Scientist: The target is peptide-methionine (R)-S-oxide reductase from Guillardia theta: MQEQKLSREAFRILHDKGTERPFTSELLDEKRRGEYVCAACGSKLFSSQSKFNSGSGWPSFYDKLAAVEITENNVVDRYVNLRREVHCAKCGGHLGHLFEDGFRWKVPTGKRFCINGAALKFEEEEKLSSNK

The starting minibinder has 82 residues: GLLEEINVDELSEAELVRLFYAIVEVMPEEKLREIYEENGVNSVQDFIEYFQMSSEKEQREYLKEMFPKVDKEEVLRKLRLQ

Modelled complex:
């Protein structure tokens, strides 16, 4: 077991592709500057600068950092919006999905990374700049 | 009997979503509310978002729970019209 305990919910999401209930993540109200890292492996996944309020019930970002991988599996159907699974490149942990509807919130990329907050930990910018 | 044999485990991702929408359209409002409130959401819109955010495995589990609670004939009729 790692020094920082991985909650049962985080484990279920990252390793079993679980989905947290909407509107439950404390990260929905997180407004500080910093980065969101994988709760399992610590890889940097999202920046607070790309975080926006989608109203969906999950933390949302319009851009990603390098350690986020997107599963390419395009399904075309007139009744279904395309979505793509996203995961941590280092540990493979499931994070959530990418939707191409970000224009609805006027975000620069037109993308909405809809992410389970329990799969993330927030690292405030001041802590990130402290290298001791 | 009169069971139509939709095997949720064999449905494609698109078919899972089509079945979900058909069930939501057919299911009585009060029964649908009981299901989504048990899952921590307060509206049909939020429930649709929850389903679409859920993994395929979770989507199959939800549909296996929901499909027995709805008029299967009406659901099949809706699917044929799509």
């Amino acid at each position: 077991m790692q020094e920082q305990k991985l909650s049962r919910e985080a484990f279920r999401i990252l390793h079993d592709k679980g989905t947290e209930r909407p509107f439950t993540s404390e990260l929905l109200d997180e407004k500080r500057r910093g980065e969101y890292v994988c709760a399992a492996c610590g890889s940097k996944l999202f920046s607070s600068q790309s975080k926006f309020n989608s109203g969906s019930g999950w933390p949302s970002f319009y851009d990603k950092l390098a350690a986020v991988e997107i599963t390419e599996n395009n399904v075309v159907d007139r009744y279904v919006n395309l979505r793509r699974e996203v995961h941590c490149a280092k540990c493979g942990g499931h994070l959530g999905h990418l939707f191409e509807d970000g224009f609805r919130w006027k975000v620069p990329t037109g993308k909405r990374f809809c992410i389970n907050g329990a799969a993330l930990k927030f690292e405030e910018e001041e802590k990130l700049s402290s290298n001791k | 009997g009169l069971l139509e044999e939709i095997n949720v485990d064999e449905l494609s991702e698109a078919e899972l979503v089509r079945l979900f929408y058909a069930i939501v359209e057919v299911m009585p409002e009060e029964k649908l509310r009981e299901i989504y409130e048990e899952n921590g959401v307060n509206s049909v819109q939020d429930f649709i978002e929850y389903f679409q955010m859920s993994s395929e495995k979770e989507q199959r589990e939800y549909l296996k729970e929901m499909f027995p609670k709805v008029d299967k004939e009406e659901v099949l009729r809706k699917l044929r019209l799509q």

Where do they meet?

Colleague: Binder helix 3 lies against target Thr19, Pro22, Trp58 and Cys114, with helix 1 beside target Tyr79 and helix 4 near target Arg12. All structures and outcomes here are computed, with none tested experimentally. Mutated residues are always the binder's, and the partners they touch are the target's. Each trial starts from the best design so far, the working design, and is judged against it.

Scientist: The first trial makes p.Gly40Arg, p.Val41Met, p.Tyr50Leu and p.Met53Pro. Loop residue Val41 touches Pro22, while Tyr50 and Met53 in helix 3 meet Trp58. Would binding suffer?

Colleague: Yes, predicted binding suffers badly, and no reliable pose emerges. Proline may distort helix 3, though its effect isn't isolated.

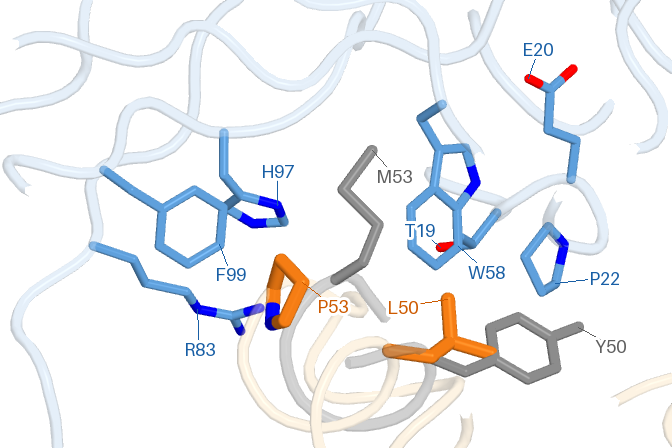
Binder p.Met53Pro and p.Tyr50Leu are overlaid on the earlier pose, old side chains gray and new orange, with target residues including Trp58 in blue. These views use one predicted model apiece and draw its polar contacts as dashes; some don't hold up in repeat predictions, and the text doesn't count them.

Scientist: Do p.Glu13Phe, p.Gly40Tyr, p.Ser54Gln and p.Glu58Ser strengthen or weaken binding? Glu13 and Glu58 form salt bridges with Arg83 and Arg12, respectively.

Colleague: They are predicted to weaken it greatly. The binder's placement becomes uncertain, perhaps because both arginines lose their acidic partners.

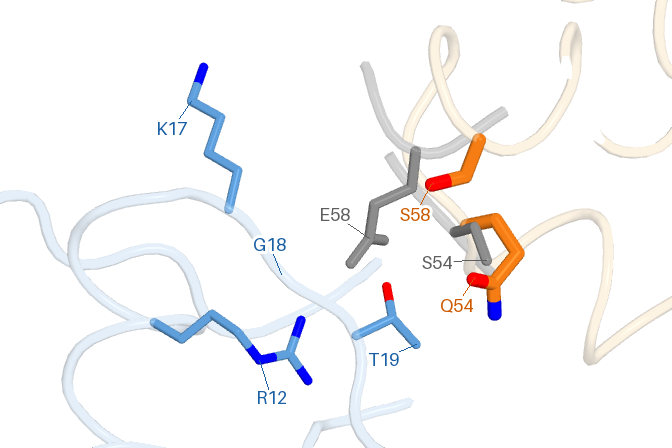
Binder p.Glu58Ser and p.Ser54Gln appear with target Arg12 and Thr19.

Scientist: Take p.Leu2Tyr, p.Tyr21Phe, p.Asp46Gln and p.Gln52Leu. Tyr21 grazes Tyr79, Asp46 touches Phe23, and Gln52 has a backbone hydrogen bond to Arg83. Is this a gain-of-binding variant?

Colleague: Yes, it gains predicted binding and becomes the working design. Leu52 keeps that bond and packs against Leu82 and Phe99, Phe21 settles against Tyr79, and Gln46 stays on Phe23. Tyr2 has no stable partner, while binder Glu49 gains a salt bridge to Arg104. Better hydrophobic packing probably outweighs a few contacts lost elsewhere.

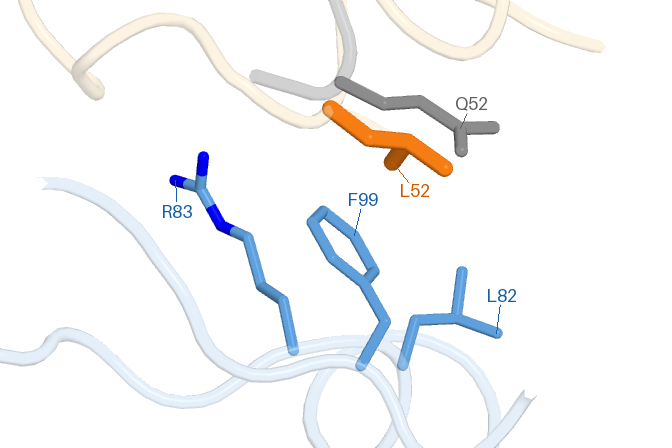
Binder p.Gln52Leu appears with target Leu82, Arg83 and Phe99.

Scientist: Would binding suffer with p.Ser43Thr, p.Gln45Arg and p.Glu49Asp? In helix 3, Gln45 brushes Arg104, the partner of Glu49.

Colleague: No, modelled binding improves, making this the working design. Asp49 touches Ser56 and pairs with Arg112, and binder Gln46 gains a hydrogen bond to the Gly55 backbone. Arg45 rests against Arg104 despite their like charges, and Thr43 makes no lasting contact. The shorter acid may suit Arg112, but the mutations share the credit.

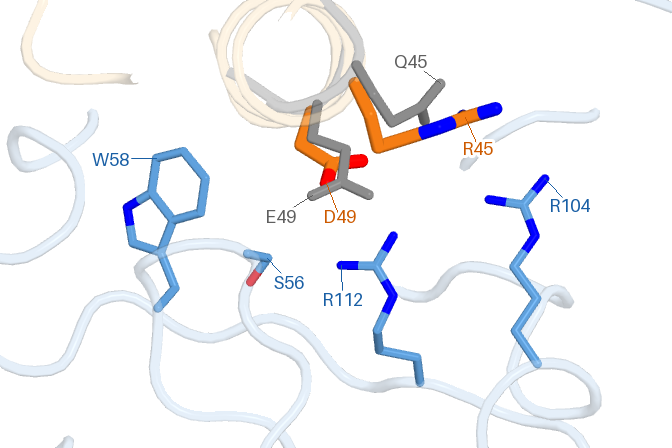
Binder p.Glu49Asp and p.Gln45Arg appear with target Ser56, Arg104 and Arg112.

Scientist: Next come p.Asp49Asn, p.Tyr50Lys, p.Glu56Pro and p.Gln59Val. Asp49 holds Arg112, and Tyr50 covers Pro22 and Trp58. Stronger or weaker?

Colleague: Much weaker in the prediction, without a dependable pose. Neutralizing the acid and putting lysine against nonpolar rings could both hurt.

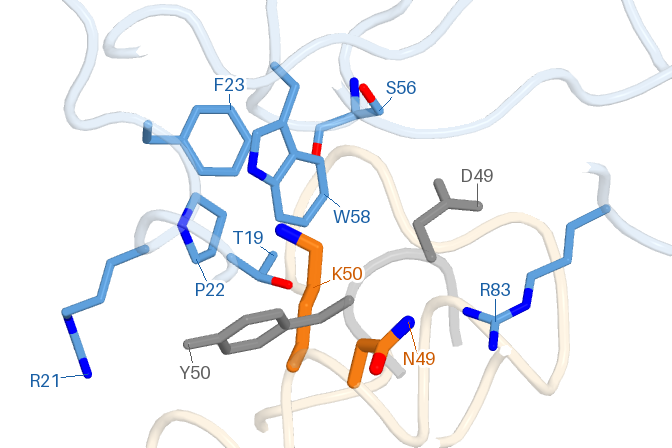
Binder p.Tyr50Lys and p.Asp49Asn are overlaid on the earlier pose with target Pro22, Ser56 and Trp58.

Scientist: Do p.Glu13Gln, p.Arg18Tyr, p.Leu52Phe and p.Met53Ile bring a gain? Leu52 touches Phe99, and Met53 nestles among Thr19, Trp58, Gly96 and Cys114.

Colleague: No, computed binding drops sharply, leaving the pose unresolved. Branched isoleucine may fit poorly where flexible methionine sits.

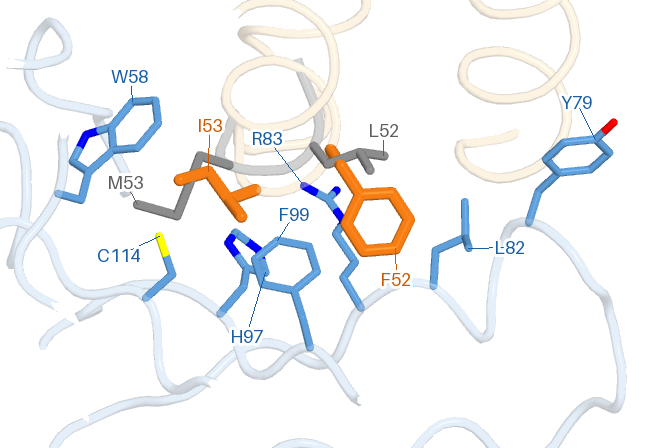
Binder p.Met53Ile and p.Leu52Phe are overlaid on the earlier pose with target Trp58, Phe99 and Cys114.

Scientist: Would p.Glu38Met, p.Gln46Met and p.Leu52Met hurt binding? Glu38 in helix 2 has a backbone hydrogen bond to Arg21, and Gln46 bonds to Gly55.

Colleague: Yes, the predicted loss is large. Met52 still packs against Leu82 and Phe99, but both hydrogen bonds vanish, along with binder Asp49's salt bridge. Nonpolar contact apparently cannot replace these polar links.

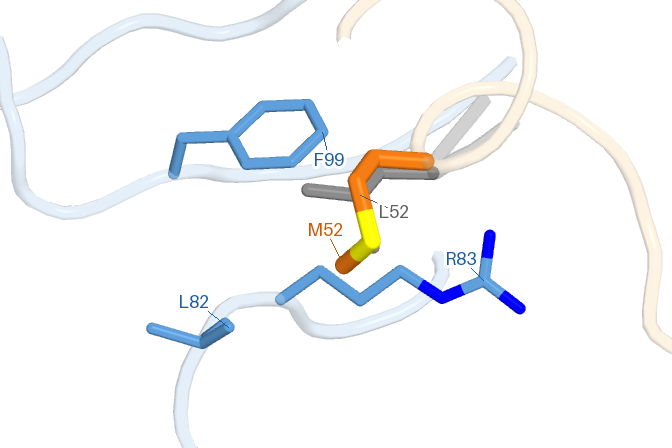
Binder p.Leu52Met appears with target Leu82, Arg83 and Phe99.

Scientist: Which way does binding move with p.Gly40Tyr, p.Phe51Trp and p.Leu52Asp? Gly40 and Phe51 only skim the target, whereas Leu52 lies against Leu82 and Phe99.

Colleague: It is predicted to fall steeply. Asp52 keeps Phe99 but loses Leu82, and binder Phe21 loses its packing with Tyr79. A charge probably suits this hydrophobic patch poorly.

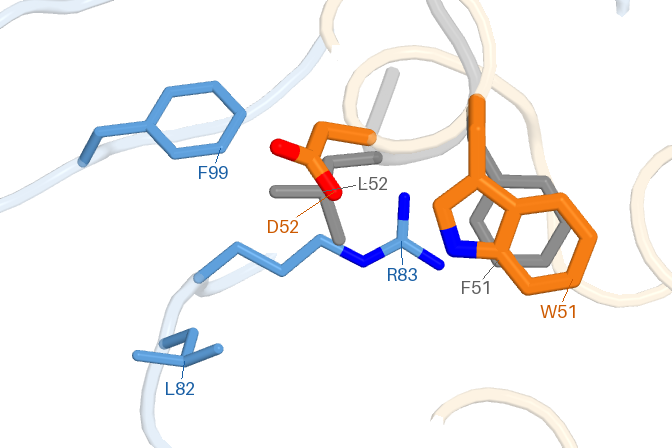
Binder p.Leu52Asp and p.Phe51Trp appear with target Leu82, Arg83 and Phe99.

Scientist: Is there a gain from p.Arg18Met, p.Phe21Lys and p.Met53Glu? Arg18 and Phe21 in helix 1 touch Tyr79, and Met53 meets Trp58.

Colleague: No, a heavy loss is predicted, with no trustworthy pose. Burying charges at two hydrophobic positions is a plausible cause.

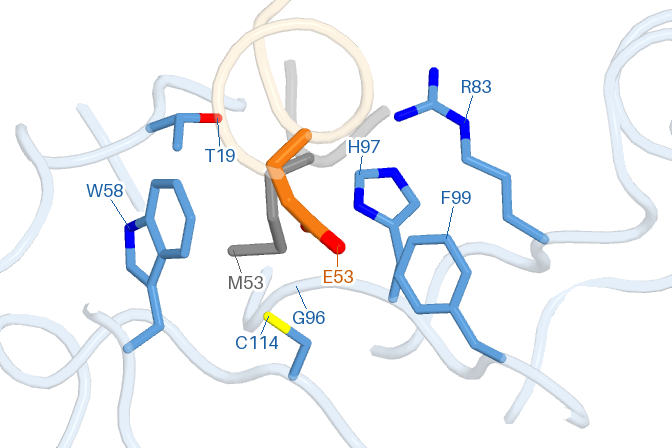
Binder p.Met53Glu appears with target Trp58, His97 and Cys114.

Scientist: Would binding suffer under p.Phe21Leu, p.Tyr50Leu and p.Leu52Tyr? Phe21 and Leu52 share Leu82, and Tyr50 contacts Pro22 and Trp58.

Colleague: Yes, severely, by the prediction. Leu50 keeps both partners, but Leu21 only grazes Tyr79, and Tyr52 packs against Phe99 alone. Uncovering target Leu82 may contribute.

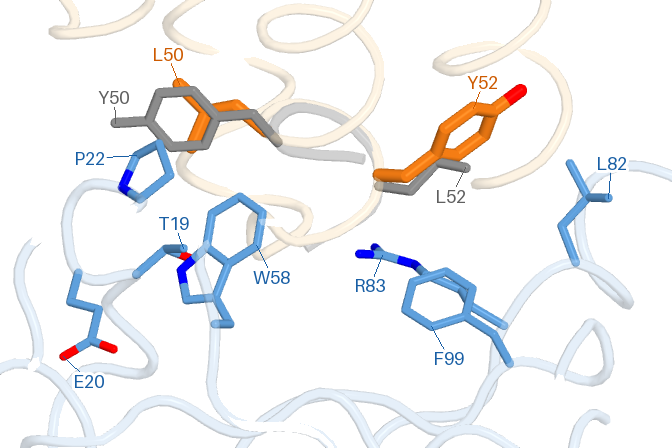
Binder p.Leu52Tyr and p.Tyr50Leu appear with target Pro22, Trp58, Leu82 and Phe99.

Scientist: Consider p.Ala14Val, p.Val17Ala, p.Lys31Asn and p.Lys78Arg. In helix 1, Ala14 brushes Asp77 and Val80, and Val17 touches Tyr79; neither lysine has a regular partner. Stronger or weaker?

Colleague: Predicted binding is weaker, although Val14 packs against Asp77 and Val80 and Ala17 still reaches Tyr79. The contacts don't explain the decline.

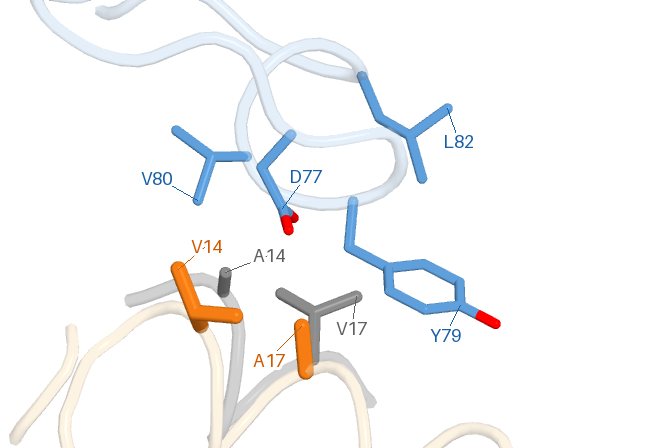
Binder p.Ala14Val and p.Val17Ala appear with target Asp77, Tyr79 and Val80.

Scientist: Should p.Arg18Leu, p.Gly40Phe and p.Phe51Trp count as a gain? Arg18 leans on Tyr79, while Gly40 skims Arg21 and Phe51 skims Arg83.

Colleague: No, modelled binding is far poorer. Leu18 retains Tyr79 and Phe40 meets Arg21, but binder Glu13, Phe21 and Gln46 lose contacts. Bulk at the loop glycine may shift the binder.

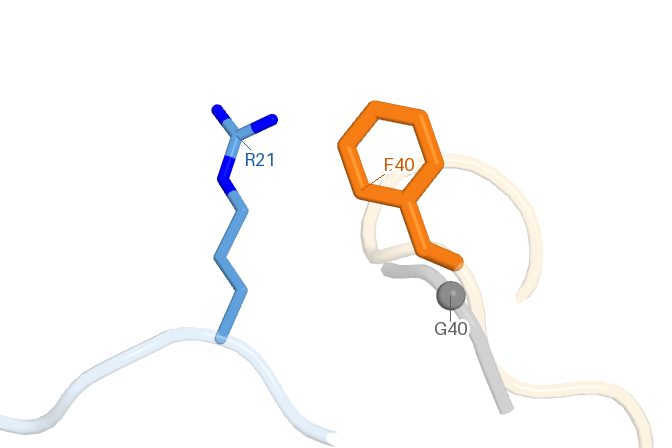
Binder p.Gly40Phe appears with target Arg21.

Scientist: Would p.Arg18Met, p.Gln46Leu and p.Ser54Gln harm binding? Gln46 contacts Phe23 and Gly55, and loop residue Ser54 has a backbone hydrogen bond to Arg83.

Colleague: Yes, the expected harm is large, and no pose is convincing. Leucine's side chain cannot hydrogen-bond to Gly55, which may be part of it.

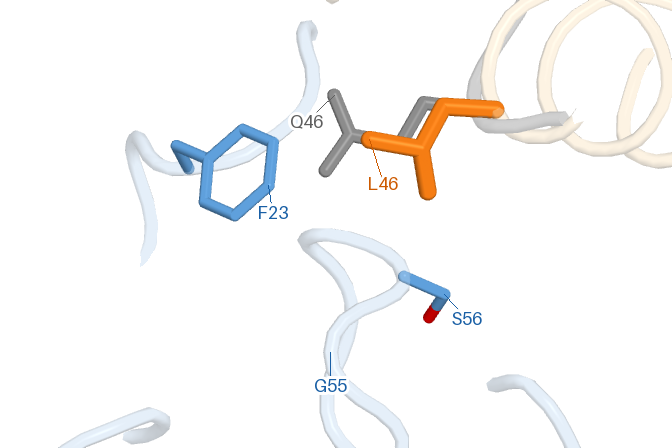
Binder p.Gln46Leu appears with target Phe23, Gly55 and Ser56.

Scientist: Do p.Gly40Tyr, p.Glu56Gln and p.Glu58Tyr strengthen or weaken it? In helix 4, Glu58 pairs with Arg12 and hydrogen-bonds to Thr19.

Colleague: They greatly weaken predicted binding, and the binder cannot be placed reliably. Losing that carboxylate and the flexible glycine could both matter.

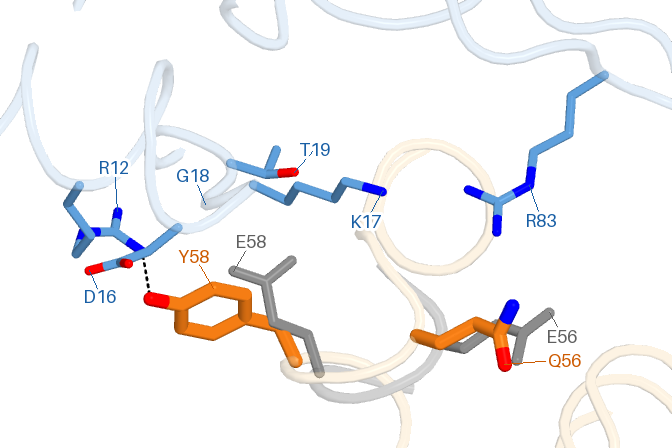
Binder p.Glu58Tyr and p.Glu56Gln appear with target Arg12, Thr19 and Arg83.

Scientist: This trial combines p.Val17Leu, p.Arg18Met, p.Phe21Leu and p.Ser54Pro. The first three positions touch Tyr79, and Ser54 bonds to Arg83. Is it a gain?

Colleague: No, it is a large computed loss, with the pose in doubt. Proline may strain the loop while the other mutations disturb packing around target Tyr79.

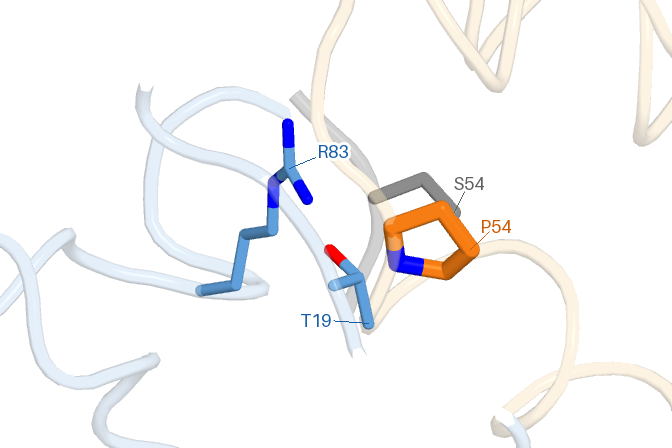
Binder p.Ser54Pro appears with target Thr19 and Arg83.

Scientist: Would binding suffer with p.Ala14Leu, p.Phe21Glu, p.Asn39His and p.Gln46Met? Phe21 lies against Tyr79 and Leu82, and Gln46 bonds to Gly55.

Colleague: Yes, predicted binding suffers greatly, and no clear pose results. Glutamate likely mismatches the hydrophobic patch, and methionine lacks glutamine's hydrogen-bonding amide.

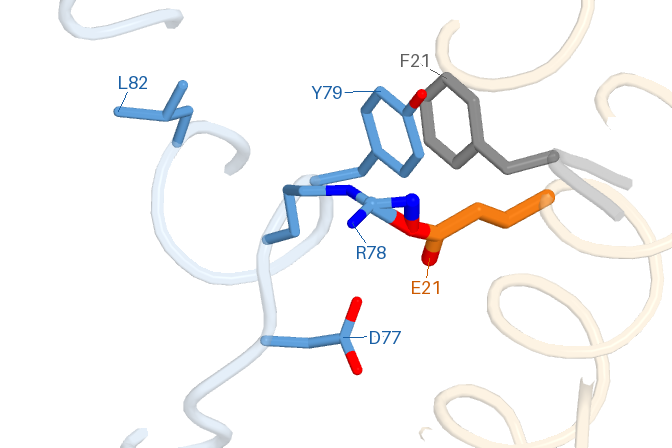
Binder p.Phe21Glu appears with target Tyr79 and Leu82.

Scientist: What about p.Val17Glu, p.Phe21Leu, p.Arg45Lys and p.Glu56Gln? Val17 and Phe21 touch Tyr79, and Arg45 touches Arg104. Tighter or looser?

Colleague: Far looser, as modelled. Lys45 stays against Arg104 and Glu17 gains a salt bridge to Arg83, but binder positions 17, 18 and 21 stop packing against Tyr79, which probably costs more.

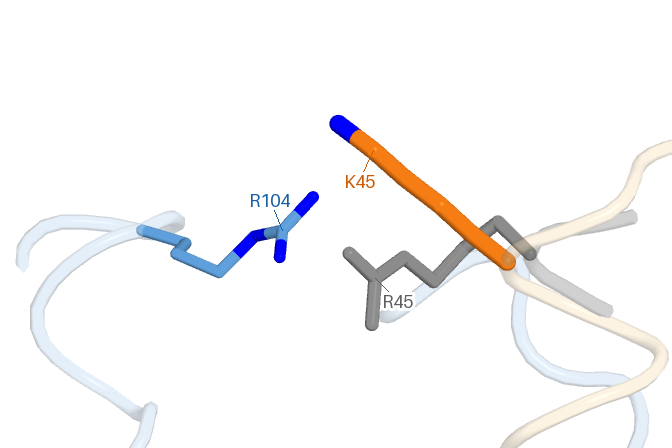
Binder p.Arg45Lys appears with target Arg104.

Scientist: Do p.Glu38Asp, p.Ser54Lys, p.Glu58Tyr and p.Gln59Leu gain binding? Glu38 bonds to Arg21, Ser54 to Arg83, and Glu58 to Arg12 and Thr19.

Colleague: No, they lose predicted binding. Lys54 preserves the backbone bond, and Tyr58 switches to Asp16 and Lys17. The salt bridges to target Arg12 and Arg112 disappear, which may explain the loss.

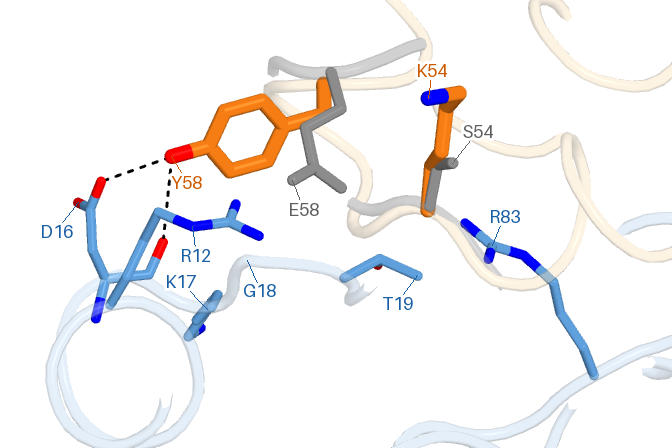
Binder p.Glu58Tyr and p.Ser54Lys appear with target Arg12, Asp16, Lys17 and Arg83.

Scientist: Would p.Phe51Tyr, p.Leu52Tyr and p.Ser55Asn hurt? Leu52 contacts Leu82 and Phe99, while Phe51 and Ser55 hardly reach the target.

Colleague: Yes, predicted binding falls sharply. Tyr52 keeps both partners and Asn55 bonds to the Lys17 backbone, but binder Met53 loses its Gly96 contact and its bond to His97. The larger ring may displace its neighbor.

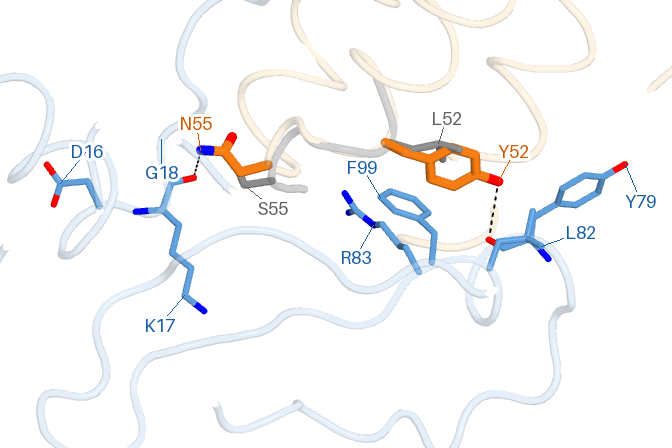
Binder p.Leu52Tyr and p.Ser55Asn appear with target Lys17, Leu82 and Phe99.

Scientist: Which design comes out best?

Colleague: The working design from the fourth trial, predicted to bind far better than the start. It carries p.Leu2Tyr, p.Tyr21Phe, p.Ser43Thr, p.Gln45Arg, p.Asp46Gln, p.Glu49Asp and p.Gln52Leu: GYLEEINVDELSEAELVRLFFAIVEVMPEEKLREIYEENGVNTVRQFIDYFLMSSEKEQREYLKEMFPKVDKEEVLRKLRLQ

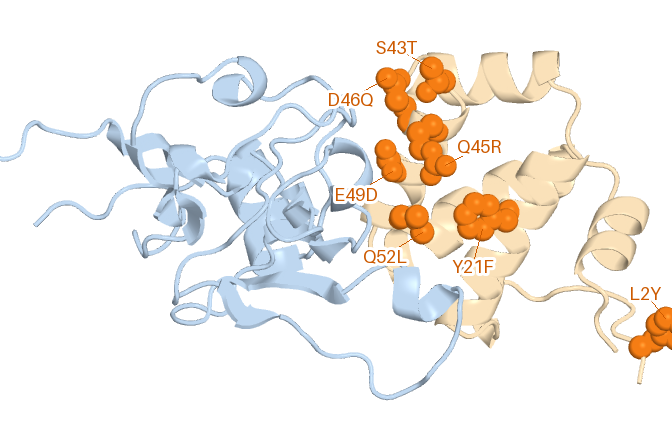
The final complex shows the target in pale blue and the binder in pale orange, with side chains changed from the start as orange spheres.

Scientist: So what does this target want from a binder?

Colleague: The predictions favor a hydrophobic center: binder Met53 among target Trp58, Gly96 and Cys114, Tyr50 over Pro22 and Trp58, Leu52 against Leu82 and Phe99, and Val17 and aromatic Phe21 against Tyr79. Around it, they favor acids at binder positions 13, 49 and 58, facing target Arg83, Arg112 and Arg12 respectively, and an amide at 46 for the Gly55 backbone.

Because mutations come in groups, each preference is an inference. The predictions argue against replacing binder Met53, adding charge at 21 or 52, putting rings at 52 or bulk at 40, and introducing proline near the end of helix 3.